The target is UPF0102 protein DU000_09750, from Pseudomonadota.

Target sequence: MPAEHLTRGAAAEAAARAHLETHGLRWVASNVRYRHGELDLIMQQHDTLVFVEVRYRQSARYGGAIASVTPAKQARVRAAAAAYLQAQSAYQSMPCRFDVVAITGNDIEWLTGAF

Starting nanobody, numbered sequentially along the chain: QVQLQESGGGLVQAGGSLRLSCAASGSIADADFLTWYRQAPGKQREWVATMLGGGKIYYASSVEGRFTLSRDNAKNTVYLQMNSLKPEDTAVYYCNLVKDGKDYWGQGTQVTVSS

Modelled complex:
């Protein structure tokens, strides 16, 4: 079943990107794939490169956005980010952080530095 | 199972307006996302606009200020009002509904903007 992958995810990613842009972040790249993992969105806020994991969820809880990204997924995202930085000399010395954007039907929850 | 049918496309001169409709066979009131995409010949599908279940709306920068997304829950219909149309807006426009983790797509409606 190819589902999971992608029509639902595409709308959520587009909404997340647009939300972050209204808060002043600049889009860098989307859907960057490596053997080790995948980066949903890469954004830039001032001098910081921001790797954004986008999650669609039926309901939210306090802190729920981070709980939806398992430790295994966090490791894969960190590995993909490392590969991206190795390939992109412009960003290699830039501070980076990992954010989560969780979309829960009615709201977007944006957690900076989530992991 | 929800079925979607787009209508309202057609041929219009640049600067003109069209209103697209997307009629759903079931309730849209509890939808997670209501989205329009478009696809021009030879190009990849492009995100146009998304409404979240809570009513917040995001637009692609190429259409912001010209297009307005809305819905009528009583009629189970999503609308895209397209003003100040440009030849670059020529595409097949697709309605997408995400509900209960499932995607539903219409067959598309052709919009052609002549110079």
């Amino acid at each position: 079943m190819p589902a999971e992958h992608l029509t639902r995810g595409a709308a959520a990613e587009a909404a997340a990107r647009a939300h972050l842009e209204t808060h002043g972040l600049r889009w860098v790249a989307s859907n960057v794939r490596y053997r080790h993992g995948e980066l949903d969105l890469i954004m830039q806020q001032h001098d910081t490169l921001v790797f954004v994991e986008v999650r669609y969820r039926q309901s939210a809880r306090y802190g729920g956005a981070i709980a939806s990204v398992t430790p295994a997924k966090q490791a894969r995202v960190r590995a993909a980010a490392a590969a991206y930085l190795q390939a992109q000399s412009a960003y290699q010395s830039m501070p980076c952080r990992f954010d989560v954007v969780a979309i829960t039907g009615n709201d977007i929850e944006w957690l900076t530095g989530a992991f | 199972q929800v079925q979607l049918q787009e209508s309202g496309g057609g041929l219009v001169q640049a600067g003109g307006s069209l209103r697209l409709s997307c009629a759903a066979s079931g309730s849209i009131a509890d939808a997670d996302f209501l989205t329009w995409y478009r696809q021009a010949p030879g190009k990849q599908r492009e995100w146009v606009a998304t409404m979240l279940g809570g009513g917040k709306i995001y637009y692609a920068s190429s259409v912001e200020g010209r297009f307005t997304l809305s819905r009528d829950n009583a009629k189970n219909t999503v609308y895209l009002q397209m003003n100040s149309l440009k030849p670059e807006d020529t595409a097949v426009y697709y309605c997408n509904l995400v509900k209960d983790g499932k995607d539903y797509w219409g067959q598309g409606t052709q919009v052609t903007v002549s110079s």

All structures here were generated by a model, and all effects on binding were predicted by scoring them rather than measured.

The first mutant carried Leu52Tyr in CDR2, where the leucine rested against the target's Ile108. It was far inferior to the starting nanobody by the score. The model could not place it on the target with confidence, perhaps because a long, rigid ring did not fit the space that leucine filled.

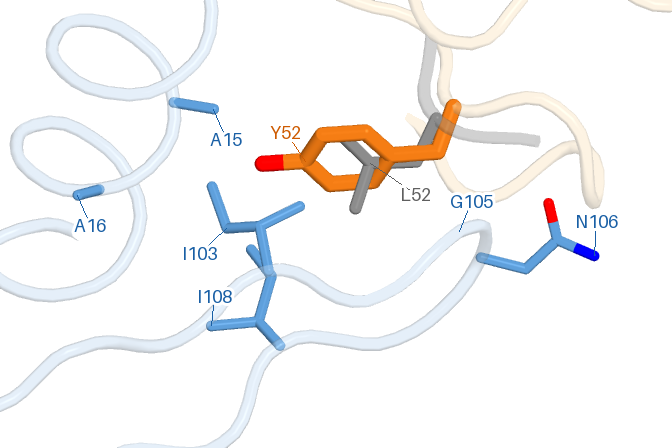
Leu52Tyr near the target's Asn106 and Ile108, with the old side chain gray, the new one orange and target residues blue. The close-ups each come from a single predicted structure, whose polar contacts are dashed; the discussion ignores those that don't recur across predictions.

Asp32Asn in CDR1 was paired with Asp103Arg in CDR3. Asp32 touched and hydrogen-bonded to the target's Tyr56, while Asp103 lay against its Thr7 and Arg8, bonding to the Arg8 backbone. The pair was predicted to destabilize the complex severely. No reliable binding mode emerged. Both swaps removed a negative charge and one put a positive charge near Arg8, but their effects could not be separated.

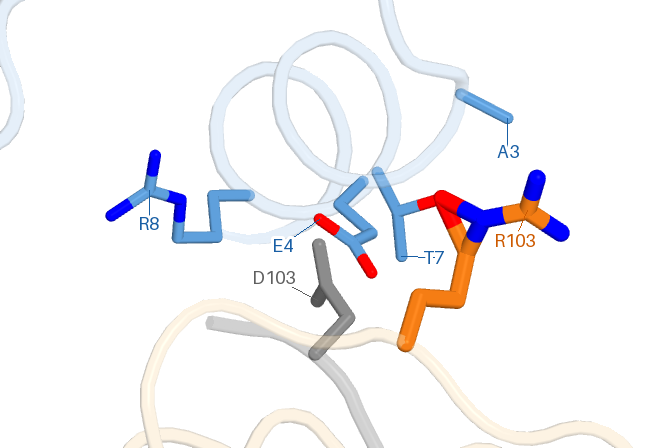
Asp103Arg with the target's Thr7 and Arg8.

Gly53Ser changed a CDR2 glycine whose backbone hydrogen-bonded to that of the target's Gly105. This mutant was a better predicted binder and became the best design so far. Serine only grazed Gly105 and Asn106, and framework Tyr37 lost its bond to the target's Ala11 backbone. However, the binder's Leu52 now touched Asn106, and the backbones of Gly55 and Lys56 bonded to it, suggesting that CDR2 had settled more favorably around that asparagine.

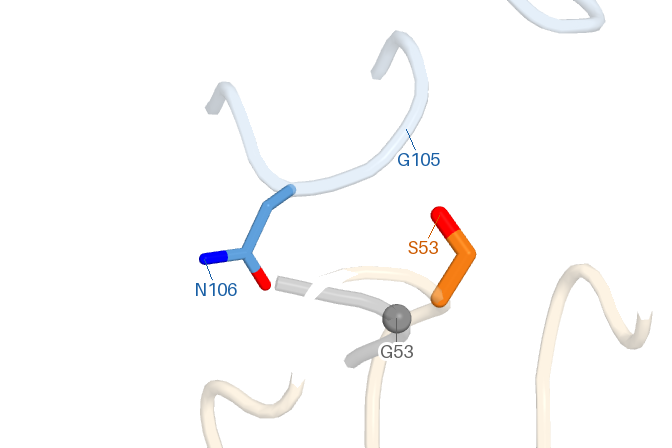
Gly53Ser beside the target's Gly105 and Asn106.

The next mutant combined Asp32Glu with Tyr58His. Asp32 bonded to the target's Tyr56, and the binder's Tyr58, in CDR2, covered the target's Ala18, His19 and Ile108 and bonded to His19. It was inferior by the score to the best design so far. Glu32 still touched Tyr56, and His58 still touched Ala18 and Ile108, but neither kept its hydrogen bond. The longer acid or the smaller ring could have been responsible.

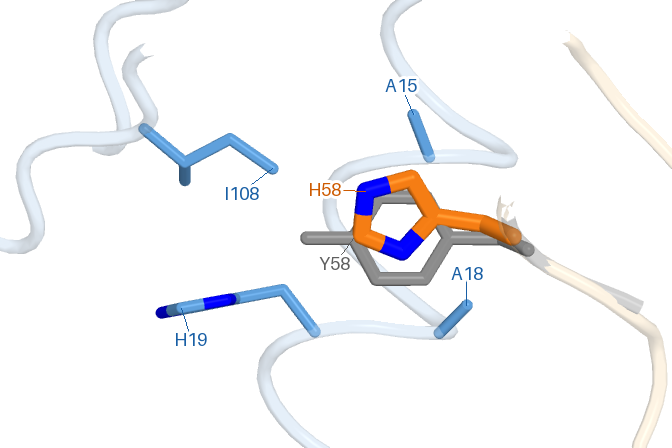
Tyr58His with the target's Ala15, Ala18, His19 and Ile108.

Lys56Ala shortened a CDR2 residue that bonded through its backbone to the target's Asn106. The swap was predicted to destabilize the complex. Alanine made no lasting contact, so the lysine's length or charge may have helped to position the backbone.

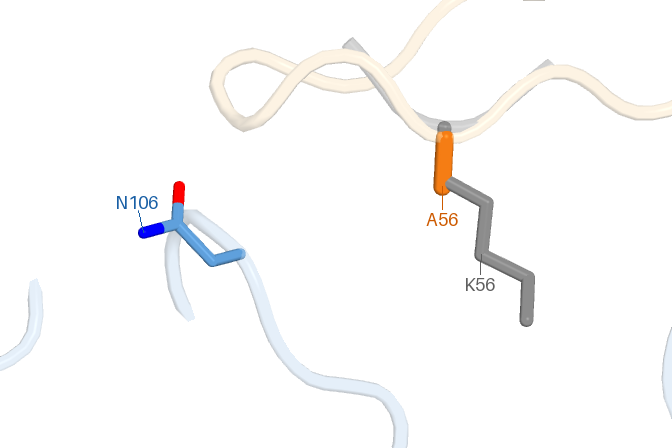
Lys56Ala beside the target's Asn106.

Asp32Val, Phe33Ile and Gly101Lys were tried together. Asp32 bonded to the target's Tyr56, its CDR1 neighbor Phe33 nestled among the target's Ala11, Ala12, Tyr56 and Ile103, and the Gly101 backbone in CDR3 bonded to its Arg8. The result was a much poorer predicted binder. Its placement was uncertain, and the lost acid, the lost ring and the lysine near Arg8 were all plausible causes.

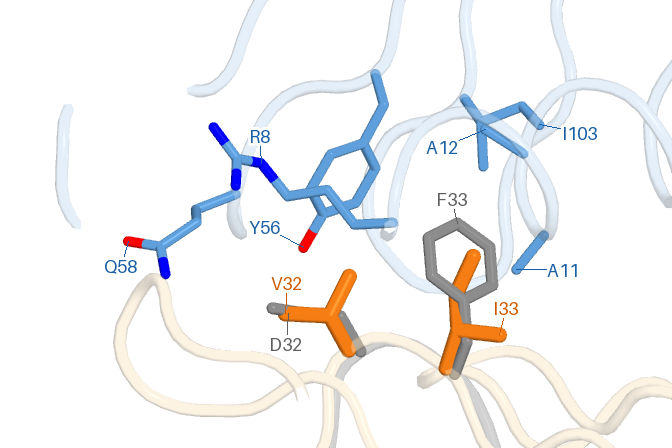
Phe33Ile and Asp32Val laid onto the earlier design's pose, with the target's Ala11, Ala12 and Tyr56.

Phe33Leu and Gly101Asp again altered the ring on the target's Ala11, Ala12, Tyr56 and Ile103 and the glycine bonded to its Arg8. By the score, this mutant was far inferior. The model found no convincing complex. Leucine may have covered the nonpolar patch less well than a flat ring, or CDR3 may have needed glycine's flexibility.

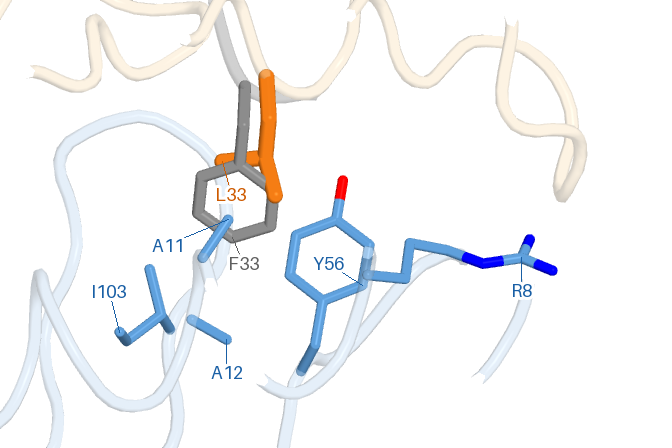
Phe33Leu with the target's Ala11, Ala12, Tyr56 and Ile103.

Another mutant joined Phe33Glu, Gly55Leu and Asp103His. Phe33 filled that same patch, Gly55 bonded through its backbone to the target's Asn106, and Asp103 touched its Thr7 and bonded to its Arg8 backbone. A large destabilization of the complex was predicted. No dependable structure resulted. Burying a charge against alanines is usually costly, although either other swap could also have hurt.

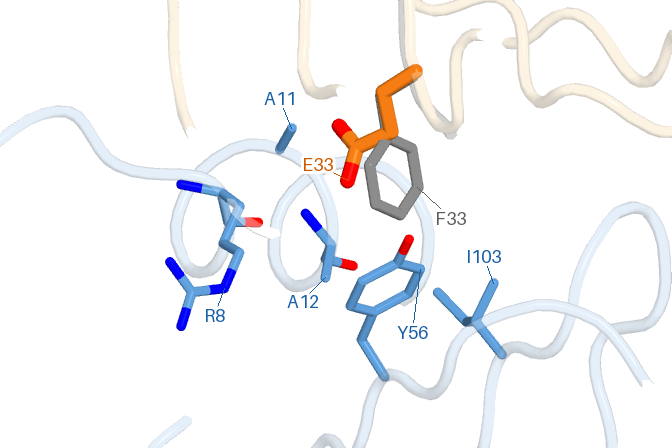
Phe33Glu laid onto the earlier design's pose, with the target's Ala11, Ala12, Tyr56 and Ile103.

Leu52Ala trimmed the side chain that now lay against the target's Asn106 and Ile108. It gave a far poorer predicted binder, which could not be positioned confidently. Since tyrosine had also fared badly, the site probably required something close to leucine's size and shape.

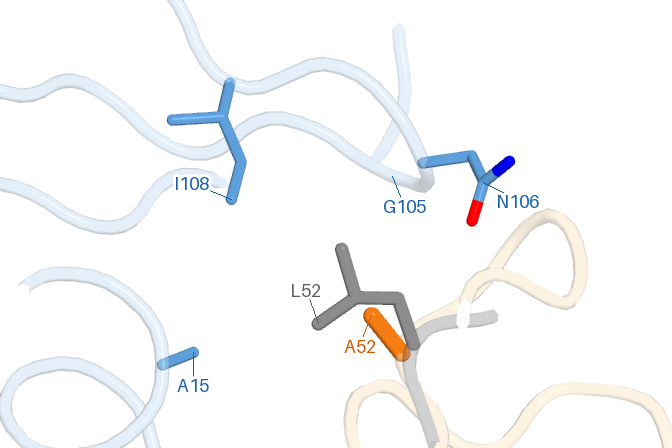
Leu52Ala laid onto the earlier design's pose, with the target's Asn106 and Ile108.

Phe33Gln and Leu52Asp put polar groups in place of the ring on the target's Ala11, Ala12, Tyr56 and Ile103 and the leucine on its Asn106 and Ile108. Together they were predicted to destabilize the complex greatly. The binding mode was unresolved, plausibly because polar side chains give up water with little return on such nonpolar surfaces.

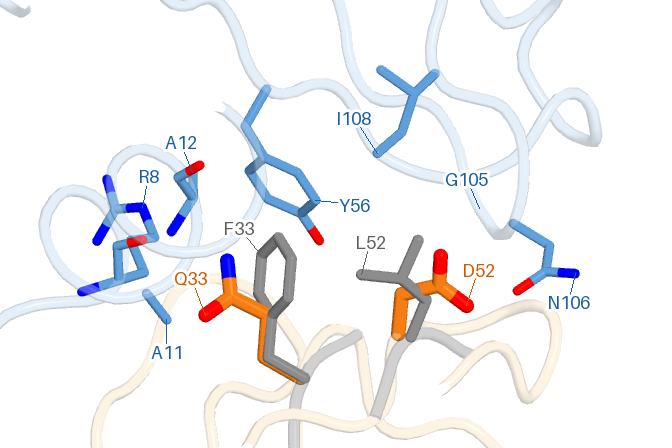
Phe33Gln and Leu52Asp laid onto the earlier design's pose, with the target's Ala11, Tyr56, Asn106 and Ile108.

Lys56Arg returned to the residue whose backbone bonded to the target's Asn106. The mutant was about equal by the score, and lysine was retained. Arginine preserved the bond that alanine had lost, consistent with either long, positive side chain serving here.

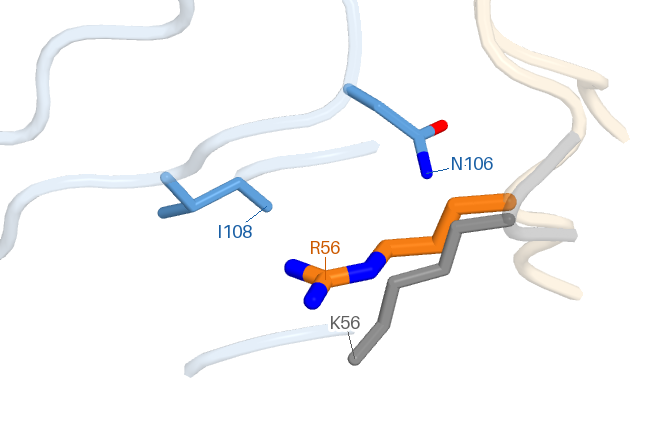
Lys56Arg with the target's Asn106 and Ile108.

Tyr58Met came with Val98Glu and Asp103Ser in CDR3. Tyr58 covered the target's Ala18, His19 and Ile108 and bonded to His19, Val98 touched its Arg8, and Asp103 met its Thr7 and the Arg8 backbone. The combination was predicted to stabilize the complex, and all three swaps were carried forward.

Met58 gave up the hydrogen bond but extended the packing to the target's Ala15. Glu98 bonded to the backbone of the target's Gly9 and Ala11, while Ser103 merely brushed its Leu6. Elsewhere, the binder's Asp30 backbone bonded to the target's Gln58, and Lys56 settled against Asn106. Flexible methionine may have suited the alanine-rich helix, and an acid the backbone NH groups at the helix's start, though no swap was tested alone.

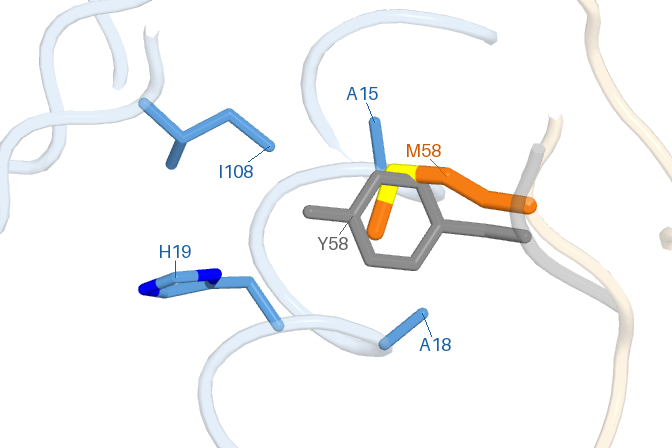
Tyr58Met with the target's Ala15, Ala18, His19 and Ile108.

Asp30Asn changed the CDR1 residue whose backbone bonded to the target's Gln58, and Ile57Val changed a CDR2 residue with no persistent target contact. This mutant was superior by the score and became the best design so far. Asn30 kept the bond and Val57 stayed clear of the target, so the contacts did not explain the gain.

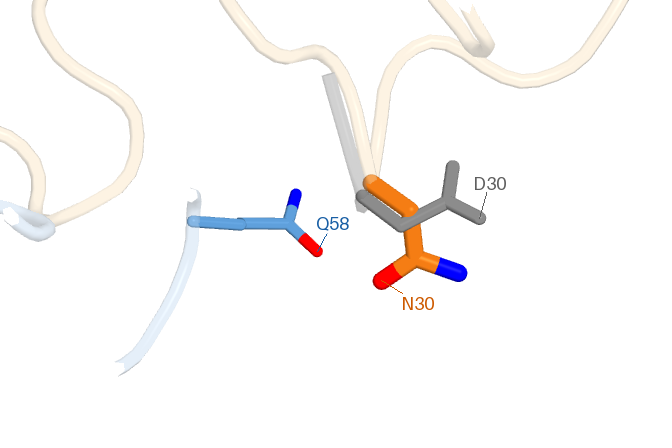
Asp30Asn beside the target's Gln58.

Asp32Arg, Leu52Ile and Glu98Gln altered the residues that met, respectively, the target's Tyr56, its Asn106 and Ile108, and its Ala11 backbone. Predicted binding was much poorer, and the model offered no trustworthy placement. Reversing one acid's charge, neutralizing another or moving leucine's branch point could each have contributed.

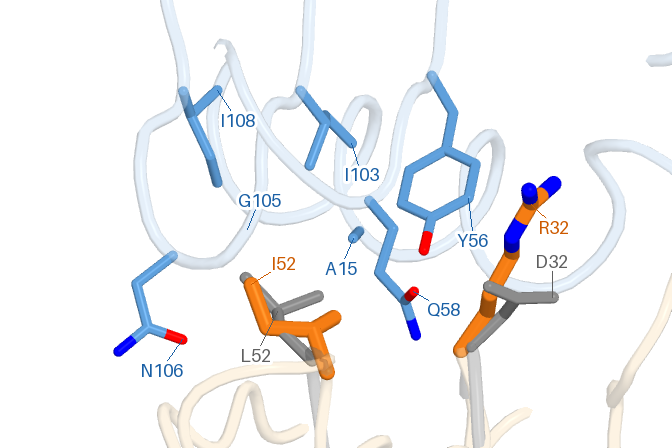
Asp32Arg and Leu52Ile laid onto the earlier design's pose, with the target's Tyr56, Asn106 and Ile108.

Gly55Thr and Ser103Phe enlarged the glycine bonded to the target's Asn106 and the serine that by then rested on its Thr7. The score placed this mutant far below the best design so far. Thr55 kept the backbone bond and Phe103 spread over the target's Leu6, Thr7 and Arg8, but Glu98 lost its bond to the Ala11 backbone. The ring may have displaced CDR3, or threonine may have strained CDR2.

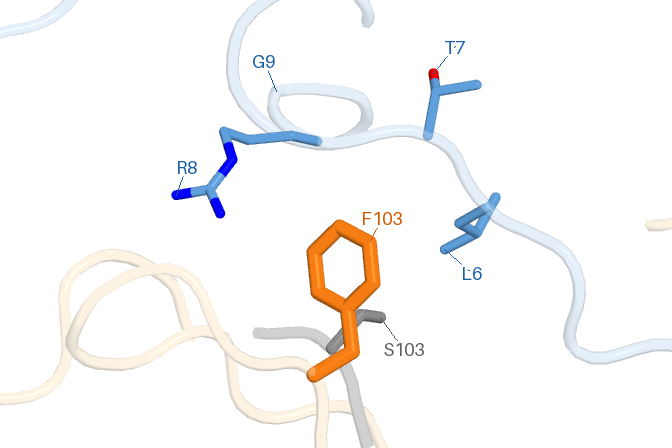
Ser103Phe with the target's Leu6, Thr7, Arg8 and Gly9.

Ser53Tyr and Gly54Leu added bulk to CDR2. Ser53 lightly touched the target's Tyr56, Gln58, Gly105 and Asn106, and the Gly54 backbone bonded to Asn106. The mutant was a better predicted binder, and both swaps were kept. Tyr53 lay against Gln58 and Gly105, while Leu54 covered Gly105 and Asn106 and retained the backbone bond. The added packing on these target loops apparently outweighed the loss of Asn30's bond to Gln58.

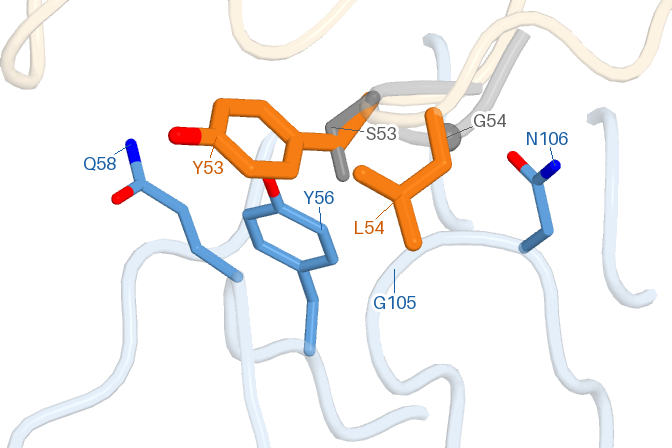
Ser53Tyr and Gly54Leu with the target's Tyr56, Gln58, Gly105 and Asn106.

Gly55Lys replaced the adjacent glycine, also bonded through its backbone to the target's Asn106. This swap was predicted to destabilize the complex strongly. Lysine lost the bond and hardly reached Asn106. The loop may have needed a backbone shape that favors glycine, which would also fit the earlier mutants with leucine or threonine here.

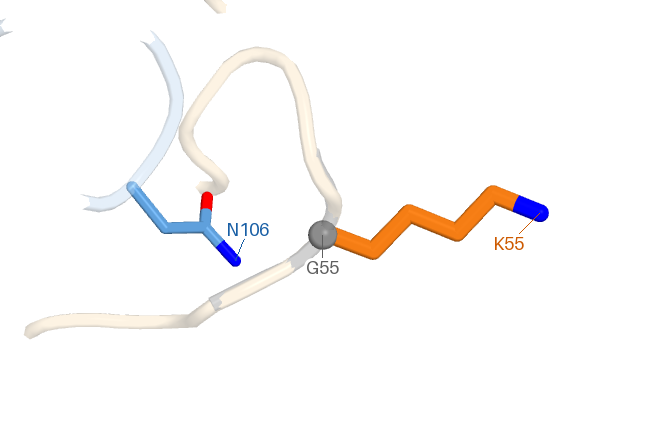
Gly55Lys beside the target's Asn106.

Asp32Ser, Thr50Val and Leu54Asn formed the next mutant. Asp32 now bonded to the target's Tyr56 and Gln58, Thr50 in CDR2 skimmed its Ala11, and Leu54 covered its Gly105 and Asn106. The mutant proved far inferior by the score. Ser32 bonded to Gln58 but only touched Tyr56, and Val50 met the target's Ala15. Asn54 kept its backbone bond without the packing, while Gly55 and Lys56 lost their bonds to Asn106. A loosened hold on that loop probably contributed.

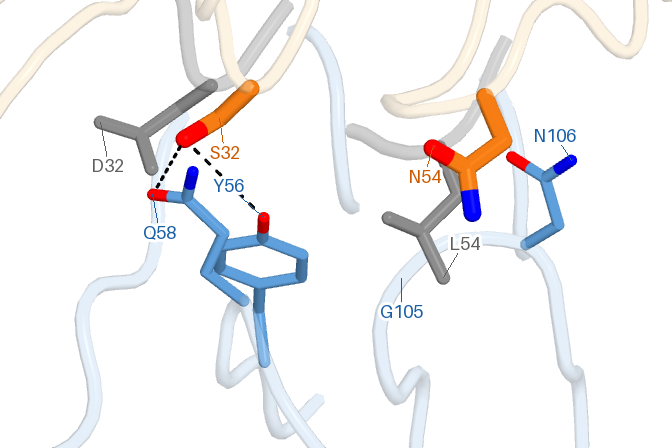
Asp32Ser and Leu54Asn with the target's Tyr56, Gln58, Gly105 and Asn106.

Asp32Phe and Glu98Phe put rings in place of two acids. Asp32 bonded to the target's Tyr56 and Gln58, and Glu98 touched its Gly9 and bonded to its Ala11 backbone. This was a much poorer predicted binder. Phe32 lay along the target's Tyr56, Arg57 and Gln58, and Phe98 also turned to Tyr56. The new packing apparently could not make up for the lost hydrogen bonds.

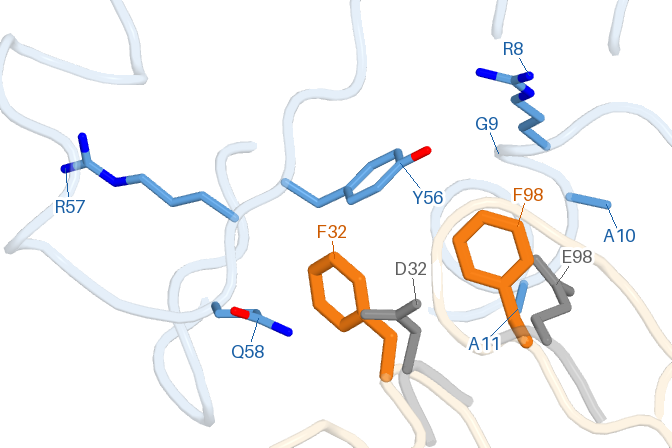
Asp32Phe and Glu98Phe with the target's Gly9, Ala11, Tyr56, Arg57 and Gln58.

The best design overall carried Asp30Asn, Gly53Tyr, Gly54Leu, Ile57Val, Tyr58Met, Val98Glu and Asp103Ser. It was a far better predicted binder than the starting nanobody, with a confidently modelled interface.

Final sequence: QVQLQESGGGLVQAGGSLRLSCAASGSIANADFLTWYRQAPGKQREWVATMLYLGKVMYASSVEGRFTLSRDNAKNTVYLQMNSLKPEDTAVYYCNLEKDGKSYWGQGTQVTVSS

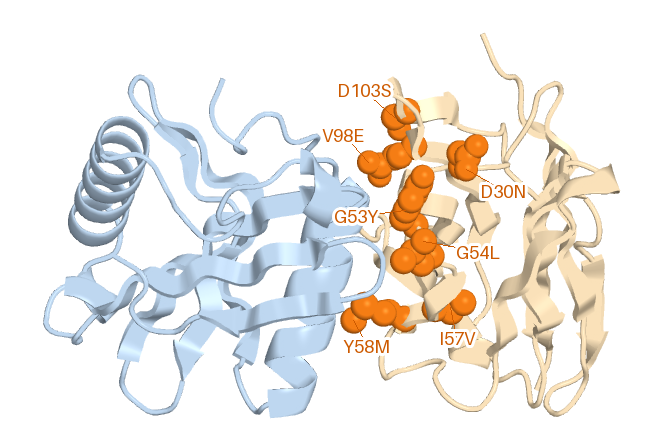
The whole final complex, with the target pale blue, the binder pale orange and side chains that differ from the start as orange spheres.

For this target, the predictions favored nonpolar cover along its alanine-rich helix. The binder's Phe33 sat on Ala11, Ala12 and the nearby Tyr56, the unchanged framework Trp47 on Ala14 and Ala18, and Met58 on Ala15, Ala18, His19 and Ile108. They also favored acids at binder positions 32 and 98, bonding respectively to the target's Tyr56 and Gln58 and to its Ala11 backbone. The evidence for Phe33, Met58 and the acids came from combined swaps.

Around the target's Gly105 and Asn106, the predictions favored a close-fitting CDR2: leucine at 52, bulky tyrosine and leucine at 53 and 54, glycine at 55, and lysine or arginine at 56, with the backbone of 54 to 56 bonding to Asn106. They argued against resizing Leu52, replacing Gly55 or cutting Lys56 back to alanine and, less directly, against losing the Phe33 ring, placing bulk at 103 or trading the acids' hydrogen bonds for extra packing.